# Mutating a nanobody against LYR motif-containing protein 9

The target is LYR motif-containing protein 9 from Oomycota.

Target sequence: MESLRRESIALYRKIFRETRRLKPHERDYYRLFARGGFIGHSDEIDPARIKEIHERVLQDMEWILKKYTGKGLSSQ

Starting nanobody, numbered sequentially along the chain: QVQLQESGGGLVQPGGSLRLSCAASGFTFSDYDMYWVRQAPEKGLEWVSTIYSKKGLKYYKDSVKGRFTVSRDNAKNTLYLQMNSLKPEDAAQYYCAKDDSPSFFPIIEHLSRGQGTQVTVSS

In silico complex, binder last:
Amino acid sequence: MESLRRESIALYRKIFRETRRLKPHERDYYRLFARGGFIGHSDEIDPARIKEIHERVLQDMEWILKKYTGKGLSSQ
Amino acid sequence: QVQLQESGGGLVQPGGSLRLSCAASGFTFSDYDMYWVRQAPEKGLEWVSTIYSKKGLKYYKDSVKGRFTVSRDNAKNTLYLQMNSLKPEDAAQYYCAKDDSPSFFPIIEHLSRGQGTQVTVSS
């Protein structure tokens, strides 16, 4: 439970770091949804569901970054 | 199989109002975040609004904030968009959309959409 919450916070921070690579309007758009998604799913307690959300968010970030910058997520 | 059917579009004057509806079937509606997107002639798809499945969070494109209200009725499997103070720039085909799995982002290319409903704003 605690480790998944730490992972969620780390994912949120990673989104904010990676979106620096986007143009300002794109950055603001995707950061808006990162905040909304984090808040909207913050009461999720099922570990399998939380992991599914994290995996999908990473897949989406990979796609977004490839689309707008030509390269996916950074290696960290 | 997922089905989304939009309705409620039409012709209105600037400043007018319309209420769009989206009938959903083939999935557990209450588990999914829902989206409105639109496409004006010769333009790409544009995000309009999101309503989250939990906590009732609602987000809007800046240009429609204060004029549009998204809502849902989980008992009726229906998504709504109340559009007030309509402007010519709001004219578009409006689509109800859903992601296939839980996510944070409305990536239009990944959303399941209905056929759309046309909103026309003219003097």

Every structure and outcome here is a model's prediction, and none comes from an experiment.

## Design 1: Y52L and F105Y

The nanobody takes Y52L in CDR2 and F105Y in CDR3. Y52 lies over target G36 and G37, hydrogen bonding to the G37 backbone, while F105 sits among target I15, Y30, F33, A34, D60, M61 and I64.

Predicted binding is reduced, so the starting sequence remains the incumbent. The mutant has no reliable pose to inspect. Losing the hydrogen bond or pushing a hydroxyl into a mostly apolar pocket could each be responsible.

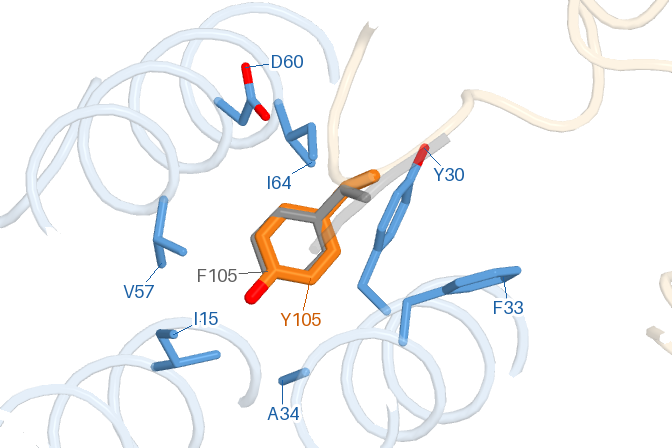
F105Y, with the old side chain gray, the new one orange, and target residues including I15, Y30, F33 and I64 blue. Here and below, any dashes link polar atoms that lie close in one sampled model; a bond that most other predictions lack is treated as absent in the text.

## Design 2: T50W and Y52D

Both mutations fall in CDR2, where T50 touches target F33 and the Y52 ring covers target G36 and G37.

The modelled interaction gets weaker, and the nanobody cannot be placed with confidence. Glycines leave a flat, exposed patch on a helix, which a short, charged aspartate would probably cover poorly. The bulky tryptophan may also crowd target F33.

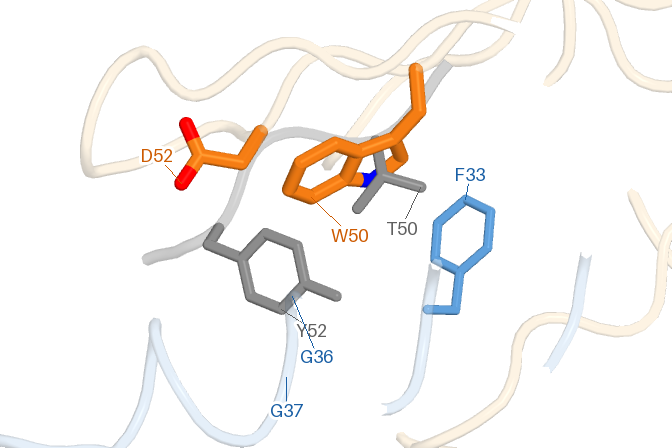
T50W and Y52D beside target F33, G36 and G37.

## Design 3: F104W and F105L

Adjacent CDR3 phenylalanines change together. F104 contacts target I15, G37, F38, H41, I53 and V57, and F105 occupies the neighbouring pocket around target Y30, M61 and I64.

Predicted binding is improved, and this design becomes the incumbent. W104 gives up target H41 but reaches S8, L11 and Y12 on the target's first helix. L105 retains target I15, Y30, A34, M61 and I64, and the backbone of binder S101 gains a hydrogen bond to target R56. The larger indole plausibly fills its pocket better with a compact leucine alongside, though the gain belongs to the pair.

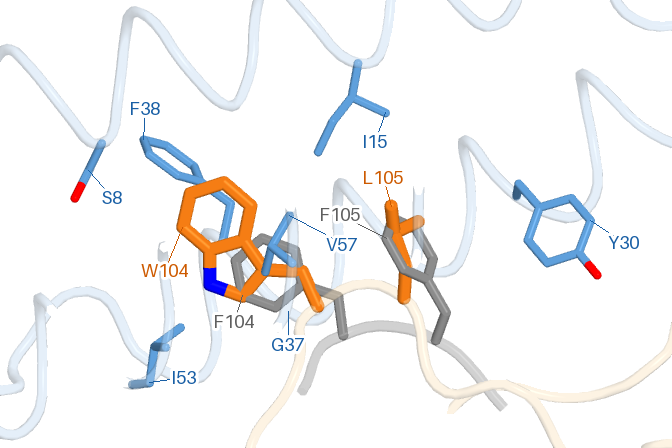
F104W and F105L among target S8, I15, Y30, F38, I53 and V57.

## Design 4: S103Y

S103Y replaces a CDR3 serine that rests against target R56 and hydrogen bonds to target D60.

The mutation is predicted to impair binding and is dropped. Y103 loses the D60 bond, bonding instead to target E52 and lying against I53 and R56. Binder Y52 also loses its hold on target G37, although new contacts form elsewhere. Serine seems the right length to reach D60, whereas tyrosine appears to shift the interface.

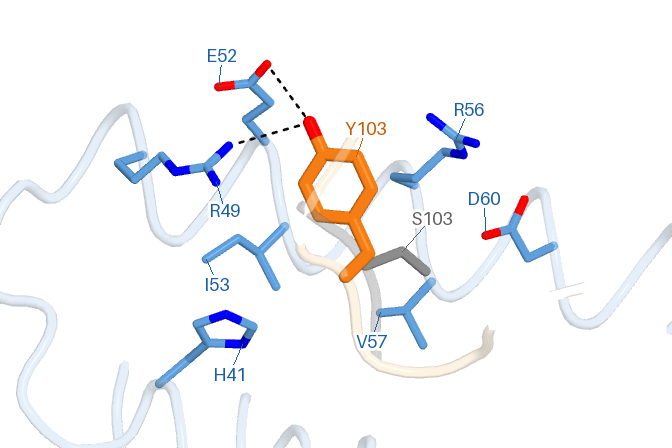
S103Y with target E52, I53, R56 and D60.

## Design 5: D99L and S103Y

S103Y now comes with D99L, also in CDR3. In the incumbent, D99 forms a salt bridge with target R56, and S103 bonds to target D60.

Predicted binding is reduced. L99 finds no lasting partner on the target, and Y103 leans on target I53 and R56 without the D60 bond. Since the tyrosine is unfavourable alone, this result says little about the leucine.

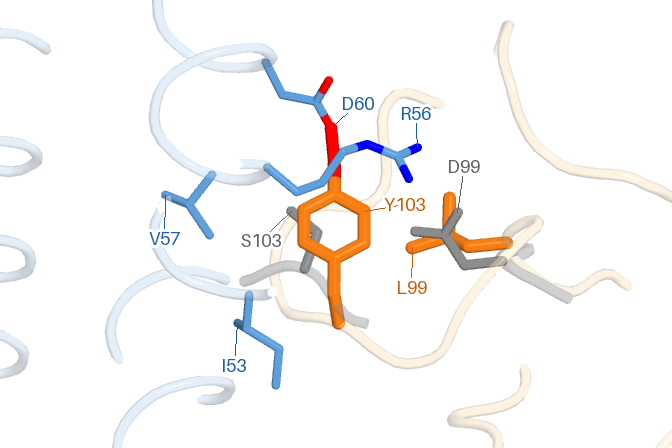
D99L and S103Y near target I53, R56, V57 and D60.

## Design 6: Y52F and W104F

Y52F removes the hydroxyl from the ring lying on target G36 and G37. W104F shrinks the side chain that reaches target S8, L11 and Y12.

The modelled interaction gets much weaker. F104 no longer touches that first helix, F52 trades target G37 for F33, and binder D99 loses its salt bridge to target R56. An underfilled pocket is a likely cause, but the missing hydrogen bond to G37 could contribute.

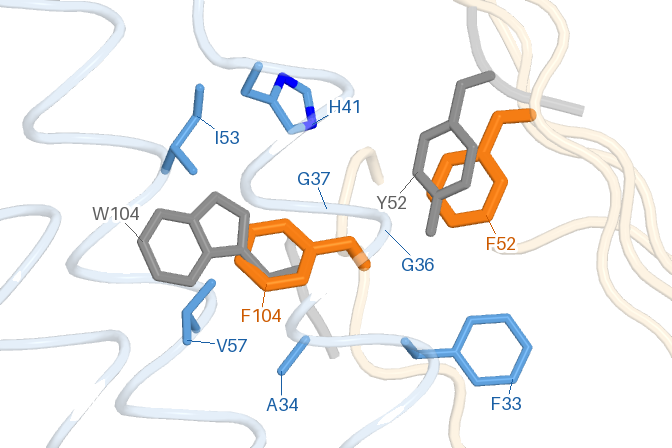
Y52F and W104F with target F33, G36, G37, H41 and I53.

## Design 7: W104V and L105W

These mutations move the tryptophan one place along CDR3. W104 spans the pocket from target S8 to V57, while L105 nestles against target I15, Y30, A34, M61 and I64.

Predicted binding is sharply reduced, and no trustworthy pose emerges. Both new residues are hydrophobic, so shape presumably matters: valine may leave a cavity while tryptophan overfills the adjacent site.

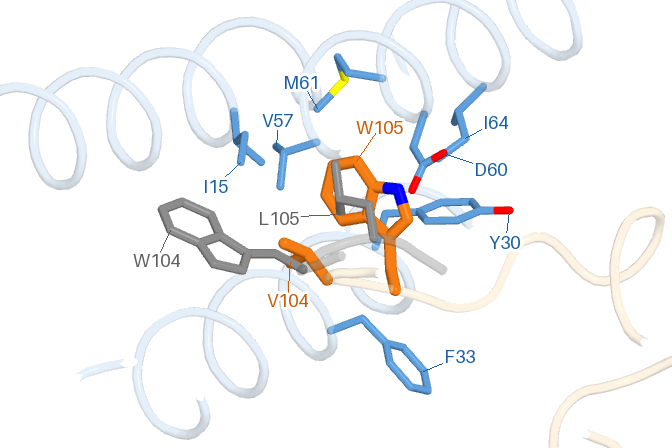
W104V and L105W with target I15, Y30, F33, V57 and I64.

## Design 8: Y52M, S103Y and L111A

This design alters Y52, which covers target G36 and G37; S103, which bonds to target D60; and L111, a CDR3 residue with no persistent target contact.

Together the mutations are predicted to impair binding severely. The complex is too uncertain for its contacts to be read. S103Y is already a known liability in these models, but the further loss cannot be assigned to a particular mutation.

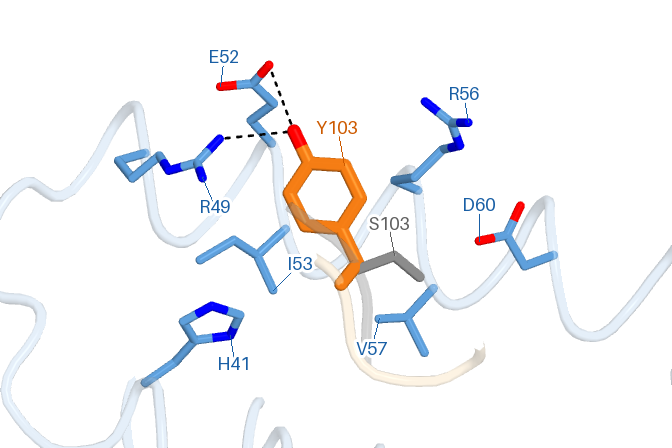
S103Y amid target H41, E52, I53, R56 and D60.

## Design 9: L111A

L111A appears alone, trimming a leucine that does not consistently touch the target.

The modelled interaction weakens, so the leucine stays. A111 is equally detached, yet binder S101 loses its backbone hydrogen bond to target R56, and binder S103 no longer rests on that arginine. L111 may help hold CDR3 in shape, an indirect role that the contacts cannot establish.

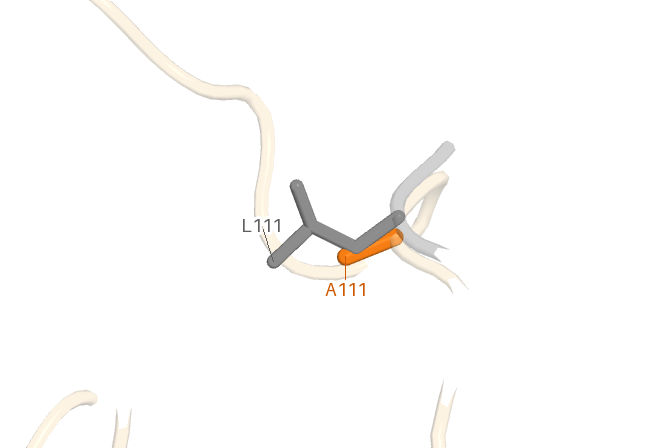
L111A, with no target residue near enough to be drawn.

## Design 10: D99L

On its own, D99L removes the CDR3 carboxylate that pairs with target R56.

Predicted binding is improved, and L99 joins W104 and L105 in the incumbent. The leucine only grazes R56, but binder D100 takes over the salt bridge. The backbone of binder D31 also bonds to target R49, and L105 picks up target V57. The benefit probably comes from the loops settling differently, since the leucine itself adds so little contact.

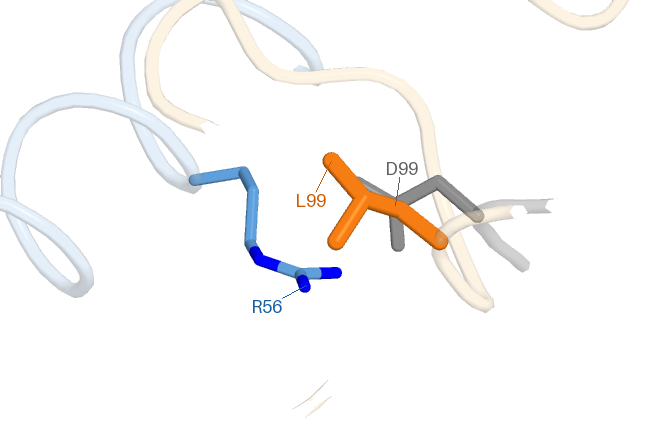
D99L beside target R56.

## Design 11: W104I and L105N

W104I shortens the residue that reaches target S8, L11 and Y12. L105N puts an amide where leucine meets target Y30, A34, V57, D60, M61 and I64.

The modelled interaction becomes far weaker, with no dependable placement of the nanobody. Isoleucine probably cannot fill the indole's space, and asparagine, though close to leucine in size, is costly to bury among apolar groups.

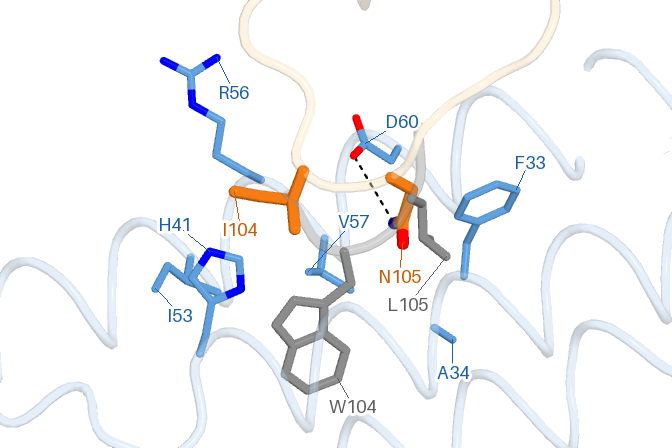
W104I and L105N with target F33, A34, H41, I53 and V57.

## Design 12: K54R and H110M

K54R changes a CDR2 lysine that just brushes target G40 and E44. H110M changes a CDR3 histidine lying against target W63.

Predicted binding is essentially unchanged, and the incumbent stands. R54 makes a salt bridge and a hydrogen bond with target D43 and touches E44, while M110 keeps the W63 contact. Exposed ion pairs often gain little over solvation by water, which may explain this, although opposing effects could also cancel.

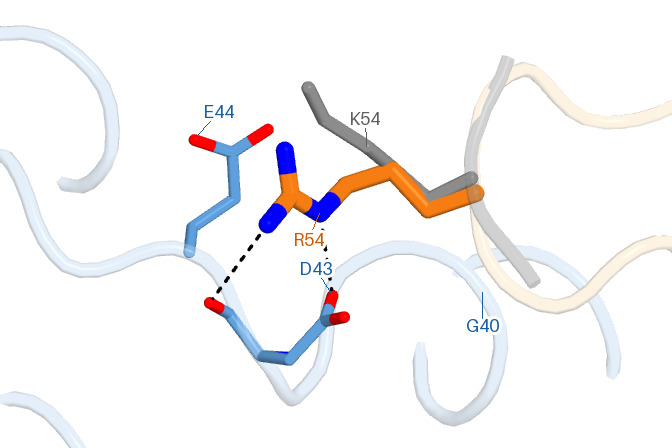
K54R near target G40, D43 and E44.

## Design 13: Y52F and W104F

Y52F and W104F return, now alongside L99. Here Y52 rests on target G36, and W104 still extends to the target's first helix.

Again predicted binding is reduced. F52 touches target F33 and G36, while F104 loses target S8, L11, Y12, I15 and F38. The polar links from binder D31, D33 and D100 also disappear. The repeated retreat from the first helix argues for tryptophan at 104, though Y52F accompanies it both times.

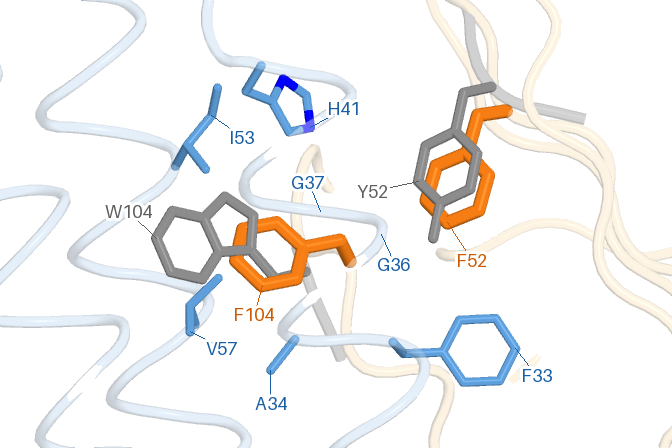
Y52F and W104F against target F33, A34, G36, G37 and V57.

## Design 14: Y52M, L57N and D100A

In CDR2, Y52M replaces the ring on target G36, and L57N replaces a leucine on target G36 and I39. In CDR3, D100A removes the salt bridge to target R56.

The modelled interaction gets stronger, and all three mutations pass into the incumbent. M52 lies along target G40 and H41, whereas N57 and A100 make only glancing contact. Binder S53 gains a hydrogen bond to target R49, and binder K55 settles on target G40. A flexible methionine may let CDR2 reseat, but no mutation is isolated here. The R56 salt bridge appears dispensable.

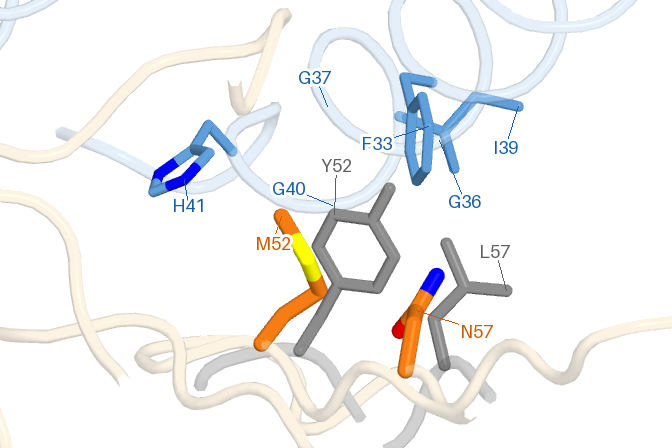
Y52M and L57N along target G36, I39, G40 and H41.

## Design 15: K55R and L105H

K55R alters a CDR2 lysine that touches target G40 and D43 and hydrogen bonds to S42. L105H alters the leucine enclosed by target I15, Y30, A34, M61 and I64.

This pair is predicted to impair binding greatly. R55 keeps the S42 bond and adds a salt bridge to D43. H105 bonds to the Y30 backbone but loses A34 and M61, and binder W104 slips off target S8 and I53. A polar ring in this greasy pocket is the likelier culprit, although the arginine is not tested separately.

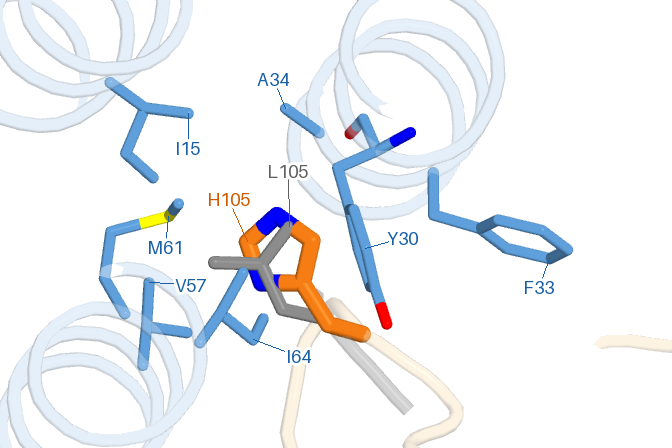
L105H among target I15, Y30, F33, A34, M61 and I64.

## Design 16: L99D and W104F

Two CDR3 positions revert to their starting residues. L99 scarcely meets target R56, while W104 fills the pocket lined by target S8, L11, Y12, I15 and F38.

Predicted binding is greatly reduced, and the pose is unresolved. Both reversions may cost something: aspartate at 99 has already compared poorly with leucine, and every design that removes W104 fares worse.

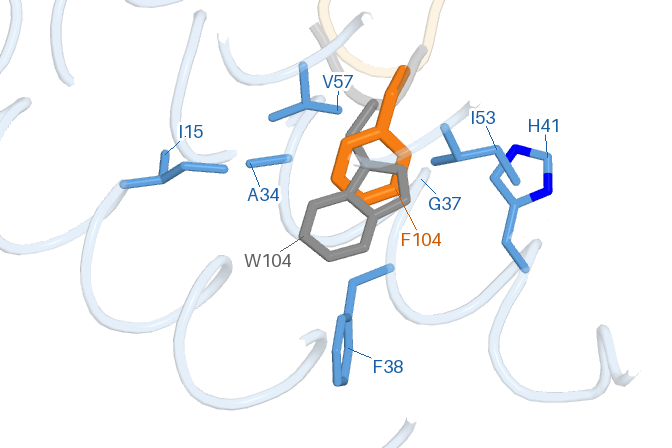
W104F with target I15, G37, F38, H41, I53 and V57.

## What the predictions favour

The best overall is design 14, which carries Y52M, L57N, D99L, D100A, F104W and L105 in place of F105. Its predicted binding is greatly improved over the start, and its interface is modelled with confidence.

Final sequence: QVQLQESGGGLVQPGGSLRLSCAASGFTFSDYDMYWVRQAPEKGLEWVSTIMSKKGNKYYKDSVKGRFTVSRDNAKNTLYLQMNSLKPEDAAQYYCAKLASPSWLPIIEHLSRGQGTQVTVSS

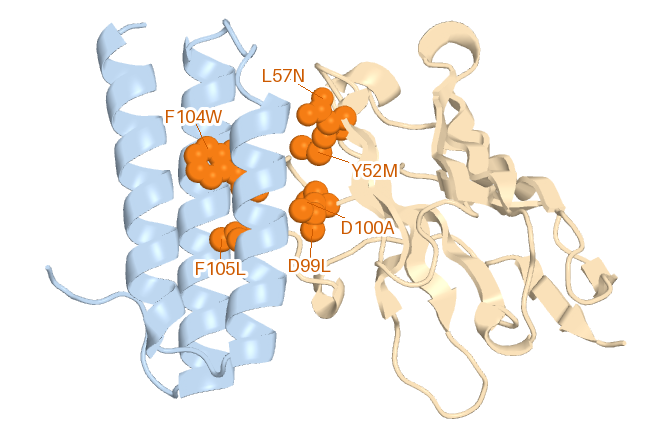
The final complex, with the target pale blue, the nanobody pale orange and the side chains that differ from the start as orange spheres.

The predictions favour a hydrophobic CDR3 anchor between the target's helices: tryptophan at binder position 104, reaching target S8, L11 and Y12, and leucine at 105, against target Y30, M61 and I64. Beside them, a small serine at 103 bonds to target D60. Binder W47 and P106 cover target F33, binder I107, E109 and H110 gather around target W63, and E109 pairs with target K67, although most of these flanking positions are never varied.

In CDR2, the favoured combination lays M52 on target G40 and H41, with hydrogen bonds from binder S53, K55 and Y59 to target R49, S42 and G36, respectively. Leucine is preferred over aspartate at binder position 99 and over alanine at 111, despite little direct contact at either.

The models disfavour tyrosine at 103, along with designs that shrink W104 or put a polar or very bulky residue at 105, though the evidence at those two positions comes from combined mutations. Extra salt bridges to target D43 bring no evident gain in predicted binding, so the fit of the hydrophobic anchor should come first.